Client: The target is bacterial osmotically inducible protein C: MQTYQVRVERVDAQHARAFVRSYALELGARRADTEAGFNPVETLLAATGACLLTSLQFVAETSRIPLDDARVELEATRQDKPPILTRIHYNLHLQSPAPQERLQQLVALAQRNSTVLQTLAQAVELEGTWEVVP

The starting nanobody, numbered sequentially like the target, is: DVQLVESGGGLVQPGGSLRLSCAASGFTFSIYDMGWFRQAPGKEREFIGSITWSGDITFYAVSEKGRFTISRDNSKNTLYLQMNSLRPEDTAVYYCAALKIEGLSASNYWGQGTLVTVSS

Structure prediction before any mutation:
Amino acid sequence: MQTYQVRVERVDAQHARAFVRSYALELGARRADTEAGFNPVETLLAATGACLLTSLQFVAETSRIPLDDARVELEATRQDKPPILTRIHYNLHLQSPAPQERLQQLVALAQRNSTVLQTLAQAVELEGTWEVVP
Amino acid sequence: DVQLVESGGGLVQPGGSLRLSCAASGFTFSIYDMGWFRQAPGKEREFIGSITWSGDITFYAVSEKGRFTISRDNSKNTLYLQMNSLRPEDTAVYYCAALKIEGLSASNYWGQGTLVTVSS
């Protein structure tokens, strides 16, 4: 059983700062302020993408499925009342010589092994696409 | 004995719609991820879409964006593929797949396929 701890402090009206161990992360504090950095929704999406890519690498190595590179683009839909994310779409670009059956297996295992995706799936509709790139 | 039996294939005109079904037996359907693949003559089998055991996560091949919808009914042990705006390029044998996961390895059980022909 693992636990995770992060401390977040207000820096000013437009910024917050998160701390974990010896690391710090600057965050934008307002959704509408595109100049202040990643807002909280964008930060959630970045964490989602990072978790998926990490899981893809882990599964590819463990299951011996060749994966030369991977990228993901994520998009979320938000409603105002109540203020929630209703859907996250993510598009995977996979560089791999493996046949599509093996890549389907890789993607299925990776999402199953992703803590962030499995957690979000309980509250947000998740829909993925993937394609092989050169 | 795992059995996957596809149905609903047939001849349809371009622009038409078709709903494929896959009846599953011989395993606990509600704990298996499921998927659809197709194979056109002379081509390799290609991924269409997949859905997790609970139905909460779906994946699609980019080429099928918006035209095909995968769903499942765990009370009926049935997987579905709704295909809209069909094109002649969609002509293929369509296969149901059940994803057998053992730890960090996976393999597919396959159905025998159902033929979809899209022509005028």

Consultant: All structures and binding effects here are predictions, and experiments might show otherwise.

Client: What do L99Y and N108H do in the binder's CDR3? Leu99 grazes the target's Gln104, Gln105 and Ala108, and Asn108 hydrogen-bonds to that same Gln104.

Consultant: Predicted affinity decreases. The binder cannot be placed reliably, so there are no new contacts to read. Added bulk or a lost hydrogen bond could be responsible.

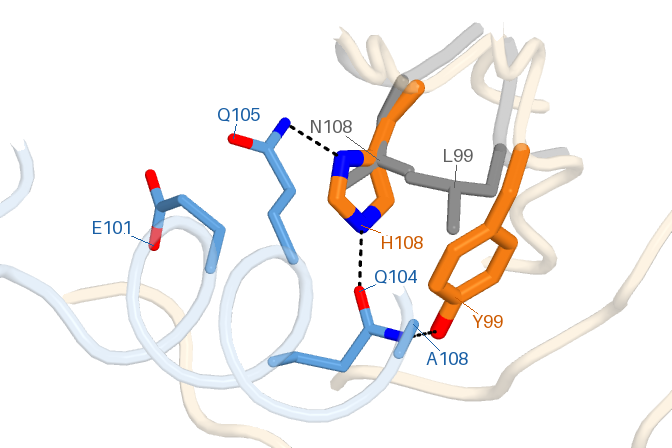
L99Y and N108H near target Gln104, Gln105 and Ala108, with old side chains gray, new ones orange and target residues blue. The close-ups each come from a single predicted structure, whose polar contacts are dashed; a bond that most other predictions lack is treated as absent in the text.

Client: And I101Y with A106N? Ile101 rests on target Leu109 and Arg112, and Ala106 on target Gln105 and Leu109.

Consultant: This is a far poorer predicted binder, with no dependable binding geometry. Both swaps enlarge side chains lying against a target helix, but their effects cannot be separated.

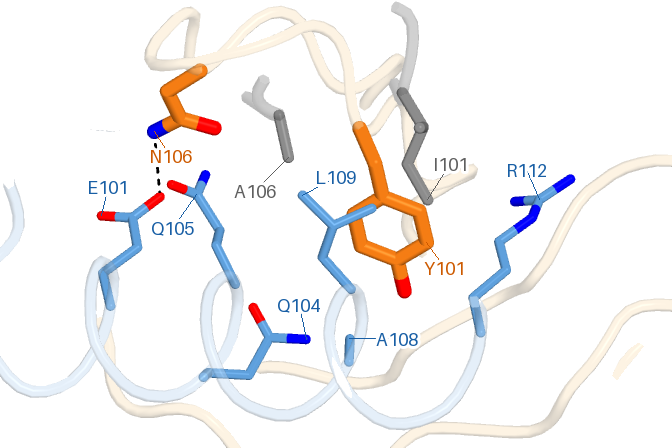
I101Y and A106N beside target Gln105, Leu109 and Arg112.

Client: What about I101N alone, at that contact with target Leu109 and Arg112?

Consultant: It is predicted to be severely damaging, and the binder's placement is uncertain. Asparagine is similar in size to isoleucine but polar, which suggests that this patch needs a hydrophobic partner.

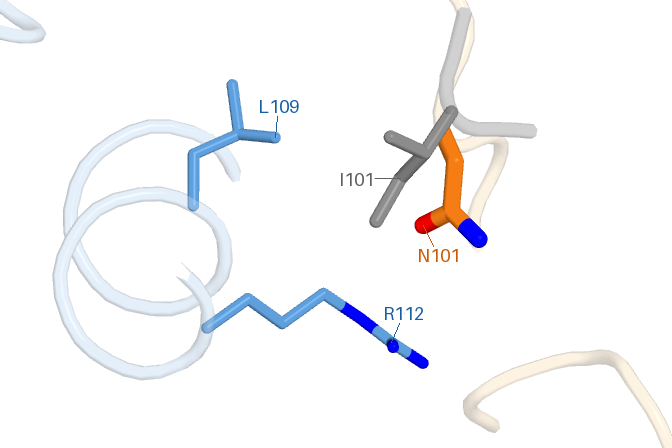
I101N with target Leu109 and Arg112.

Client: And L99Y alone, where leucine skims target Gln104, Gln105 and Ala108?

Consultant: It is inferior by the score, so the starting design remains the parent. No trustworthy arrangement emerges, though a tyrosine ring may be too bulky beside this helix.

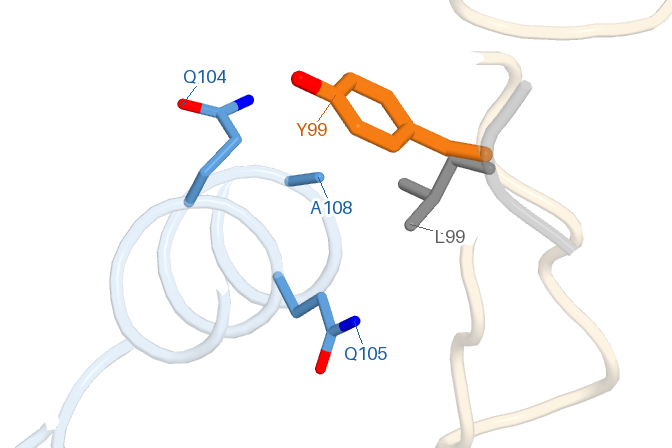
L99Y facing target Gln104, Gln105 and Ala108.

Client: How does L99I fare alongside D56R? Asp56, in CDR2, only brushes target Ala121 and Leu126.

Consultant: Predicted affinity increases, and this candidate becomes the parent. Arg56 lies against target Ala121 and Gln122 and hydrogen-bonds to their backbone, while Ile99 settles on target Gln104. Binder Asp33 also gains a hydrogen bond to target Gln111, and binder Phe59 meets target Trp130. Arginine plausibly suits the exposed carbonyls at a helix end better than aspartate, though either swap could supply the gain.

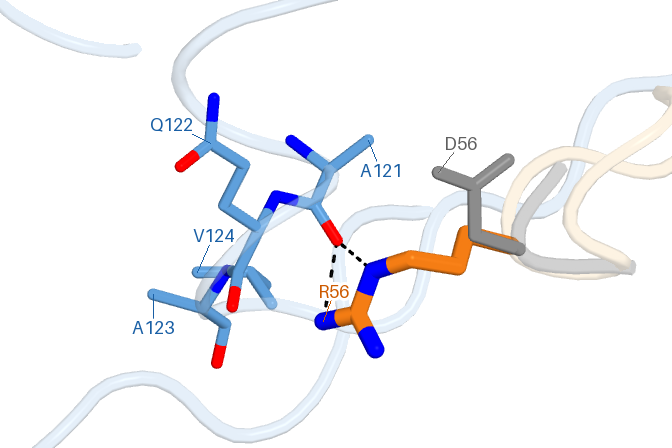
D56R near target Ala121, Gln122, Ala123 and Val124.

Client: Suppose I99L restores leucine, together with A106S. Ile99 touches target Gln104, and Ala106 touches target Gln105 and Leu109.

Consultant: The pair is computed to be strongly unfavorable, and no reliable complex results. It may loosen the packing at binder position 99 or put a hydroxyl in a nonpolar contact.

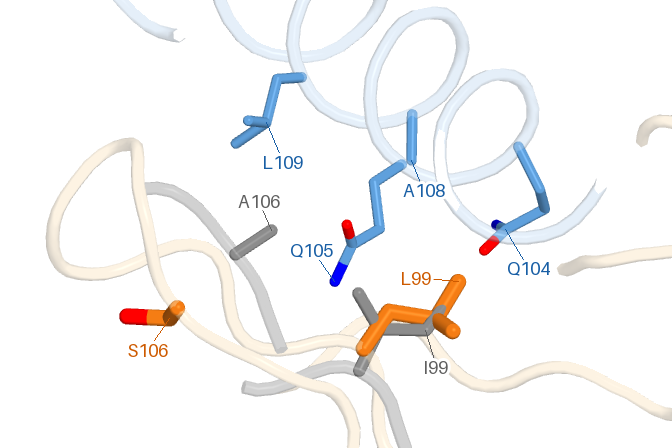
I99L and A106S alongside target Gln104, Gln105 and Leu109.

Client: What happens with W53R in CDR2? Trp53 makes only glancing contact with target Arg112.

Consultant: It is a far better predicted binder and is carried forward. Arg53 packs against target Arg112 despite their like charges. Binder Thr52 now meets target Gln111, and binder Thr58 gains a backbone hydrogen bond to target Tyr90, while binder Phe59 leaves target Gly128. Arginines can stack their flat ends, and binder Asp33, salt-bridged to that same Arg112, may offset the repulsion.

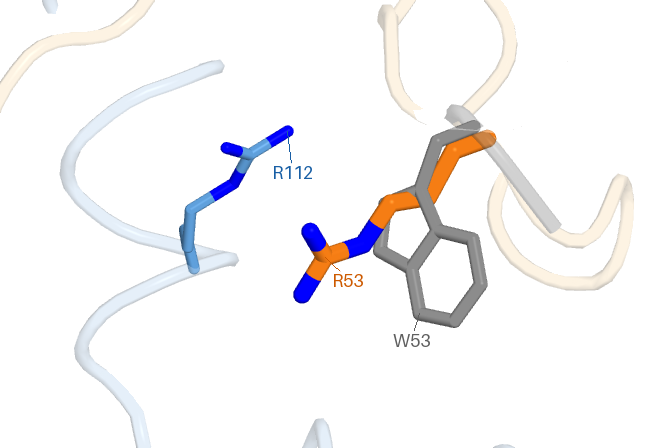
W53R next to target Arg112.

Client: What of R56H with I57L? Arg56 contacts target Ala121 and Gln122, hydrogen-bonding to the former's backbone, and Ile57 sits on target Ala121 and Leu126.

Consultant: Predicted affinity decreases sharply. His56 still touches target Ala121 but loses that hydrogen bond and the Gln122 contact. Leu57 keeps its partners and adds target Gln111, which binder Thr52 releases. Histidine's shorter reach may matter, as may leucine's different branching.

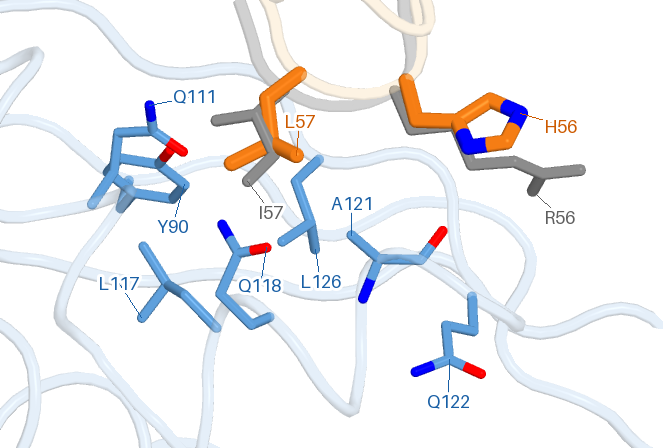
R56H and I57L among target Gln111, Ala121, Gln122 and Leu126.

Client: And R53N with I101Y? Arg53 leans on target Arg112, and Ile101 on target Ala108, Leu109 and Arg112.

Consultant: This candidate is far inferior by the score. Tyr101 keeps the same neighbors, but Asn53 has no lasting contact, and binder Asp33 loses its bonds to target Gln111 and Arg112. Disruption of that polar network is a likely cause, with neither swap singled out.

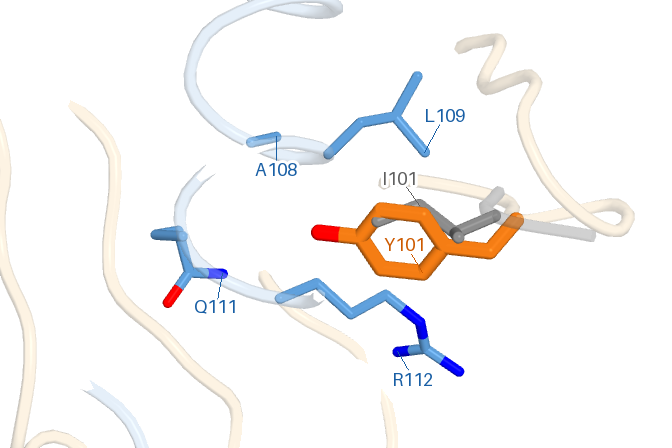
I101Y against target Ala108, Leu109, Gln111 and Arg112.

Client: What does T52V do where Thr52 meets target Gln111?

Consultant: It is predicted to be tolerated, with essentially no change, and the parent keeps threonine. The similarly shaped valine makes the same contact, so the hydroxyl seems dispensable.

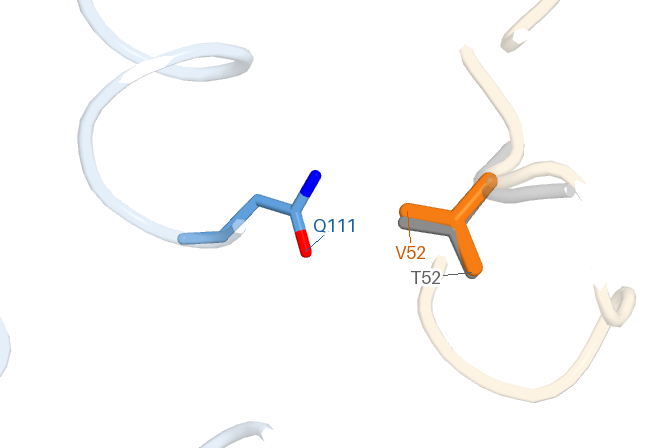
T52V beside target Gln111.

Client: How about A106L and N108S? Ala106 lies on target Gln105 and Leu109, and Asn108 hydrogen-bonds to target Gln104.

Consultant: They are computed to be unfavorable. Leu106 keeps alanine's partners, but Ser108 finds no steady one. In the binder's framework, Phe37 and Phe47 lose packing on target Glu101 and Gln100, respectively. These losses may outweigh a new salt bridge from binder Arg45 to target Glu101 and a backbone hydrogen bond from binder Gly103 to target Asn113.

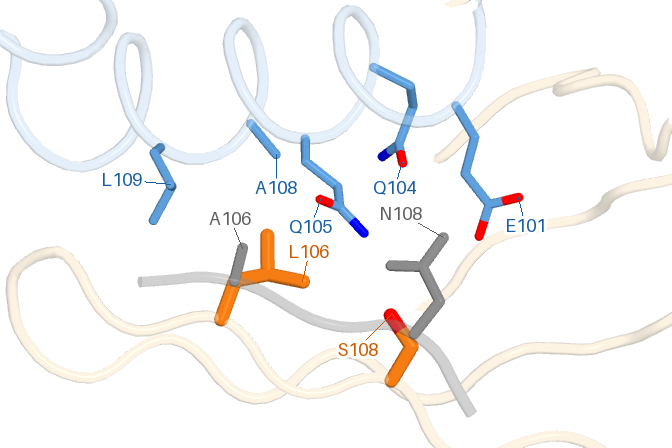
A106L and N108S near target Gln104, Gln105 and Leu109.

Client: And if A106L comes with I57V, shortening the side chain on target Ala121 and Leu126?

Consultant: That is predicted to be highly damaging. Val57 keeps target Leu126 but trades Ala121 for Gln111, to which binder Asp33 loses its hydrogen bond. Leu106 again keeps its neighbors, and the same framework packing disappears. This hints that leucine nudges the binder out of position, although A106L never appears alone.

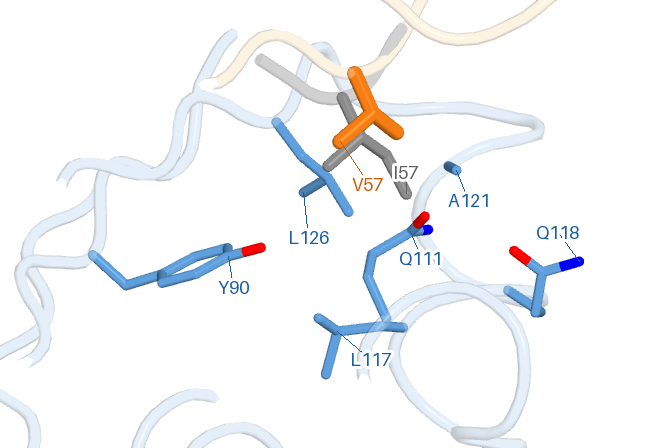
I57V with target Gln111, Ala121 and Leu126.

Client: What about I99V, given that Ile99 rests against target Gln104?

Consultant: It is a poorer predicted binder. Val99 only skims target Gln104 and Ala108, so isoleucine's extra carbon apparently provides the reach for firm packing.

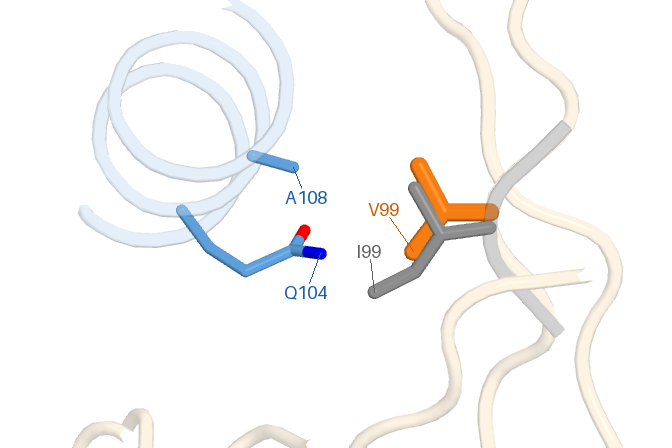
I99V facing target Gln104 and Ala108.

Client: And F59P in CDR2? Phe59 nestles among target Tyr90, Val107, Gln111 and Trp130.

Consultant: Predicted affinity decreases. Pro59 scarcely reaches those residues, and binder Thr58 and Asp33 lose their hydrogen bonds to target Tyr90 and Gln111, respectively. Proline probably leaves the pocket underfilled and may distort the binder strand that pairs with the target.

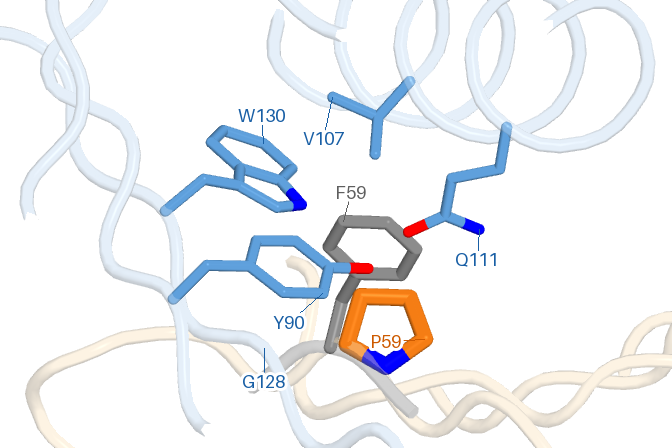
F59P amid target Tyr90, Val107, Gln111 and Trp130.

Client: What do S105T and S107T do in CDR3? Ser105 lightly touches target Leu109, and Ser107 grazes target Gln105.

Consultant: The pair is predicted to be advantageous and joins the parent. Both threonines remain marginal contacts, but binder Ala106 gains a backbone hydrogen bond to target Gln105, against which binder Asn108 now packs. Binder Arg56 also regains its bond to the backbone of target Gln122. The benefit looks indirect, perhaps because beta-branched side chains steady the loop.

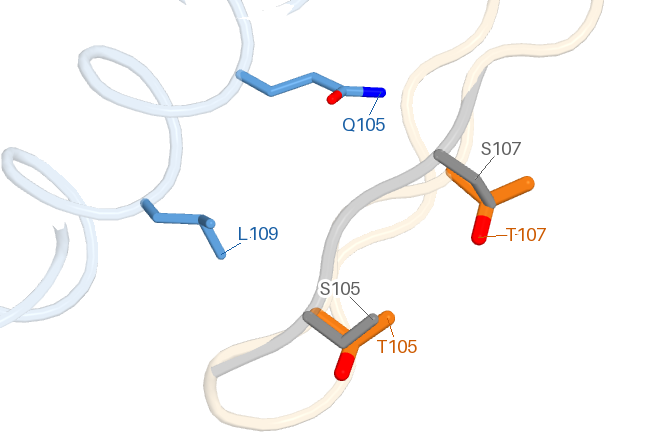
S105T and S107T beside target Gln105 and Leu109.

Client: How do R53W and R56G fare? Arg53 lies against target Arg112, and Arg56 hydrogen-bonds to target Ala121 and Gln122.

Consultant: They are computed to be very unfavorable. Trp53 hardly meets target Arg112, and Gly56 retains only its backbone pairing with target Leu126. Losing both arginines' side-chain contacts is the likely explanation.

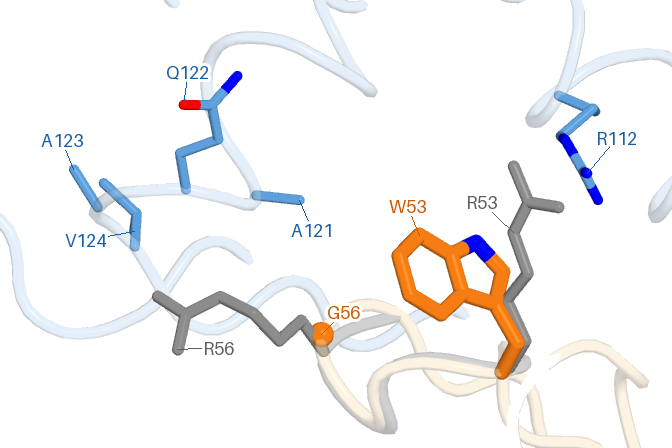
R53W and R56G near target Arg112, Ala121 and Gln122.

Client: And D33E with L104I? Asp33, in CDR1, bonds to target Gln111 and Arg112. Leu104, in CDR3, covers target Phe58 and Thr62, with a backbone hydrogen bond to target Ser63.

Consultant: This is a much poorer predicted binder. Glu33 preserves both interactions, while Ile104 keeps target Thr62 and Ser63 but loses Phe58. That missing hydrophobic contact may contribute, as may strain from the longer glutamate, but the contacts do not fully explain so large a drop.

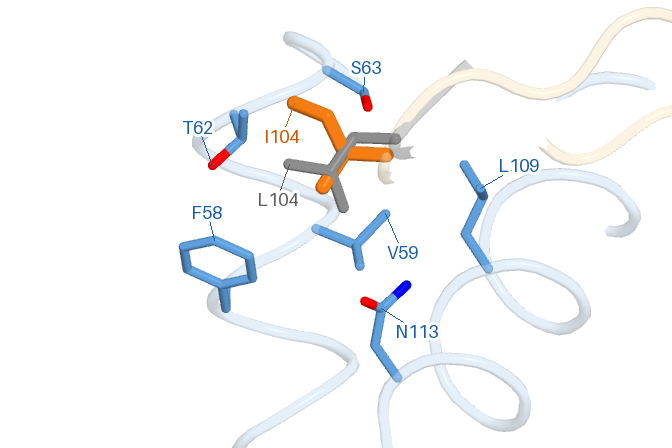
L104I alongside target Phe58, Thr62 and Ser63.

Client: Which candidate is best overall?

Consultant: The one carrying W53R, D56R, L99I, S105T and S107T is far superior to the start by the score, with a confidently predicted interface: DVQLVESGGGLVQPGGSLRLSCAASGFTFSIYDMGWFRQAPGKEREFIGSITRSGRITFYAVSEKGRFTISRDNSKNTLYLQMNSLRPEDTAVYYCAAIKIEGLTATNYWGQGTLVTVSS

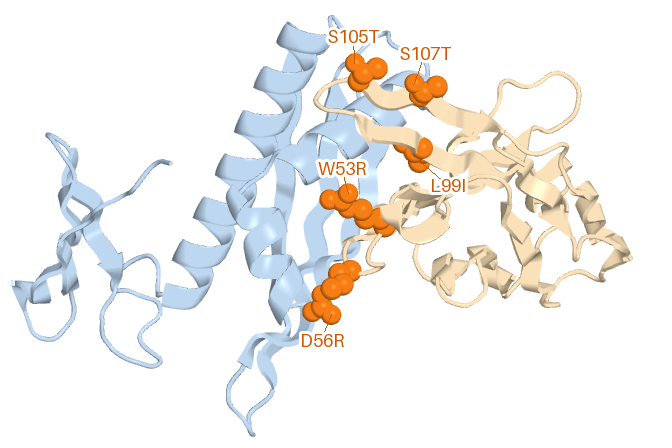
The whole final complex, with the target pale blue, the binder pale orange and side chains that differ from the start as orange spheres.

Client: What does this target want from a binder?

Consultant: The predictions favor backbone pairing of binder Arg56, Thr58 and Tyr60 with the target strand from Leu126 to Trp130, and an aromatic Phe59 on the binder filling the adjacent pocket. They favor binder Asp33 and Arg53 around target Arg112, and probably a long hydrogen-bond donor at binder position 56.

Against the target's helices, they favor hydrophobic Ile99, Ile101 and Leu104 on the binder, with a small Ala106, a hydrogen-bonding Asn108 and threonines at 105 and 107. The binder's framework aromatics Phe37, Phe47 and Trp110 add packing, and its position 52 accepts threonine or valine.

Single swaps in the binder argue against asparagine at 101, tyrosine or valine at 99, and proline at 59. Paired swaps suggest, less certainly, avoiding larger residues at 106, shorter ones at 56, and even conservative changes at 33, 57 and 104.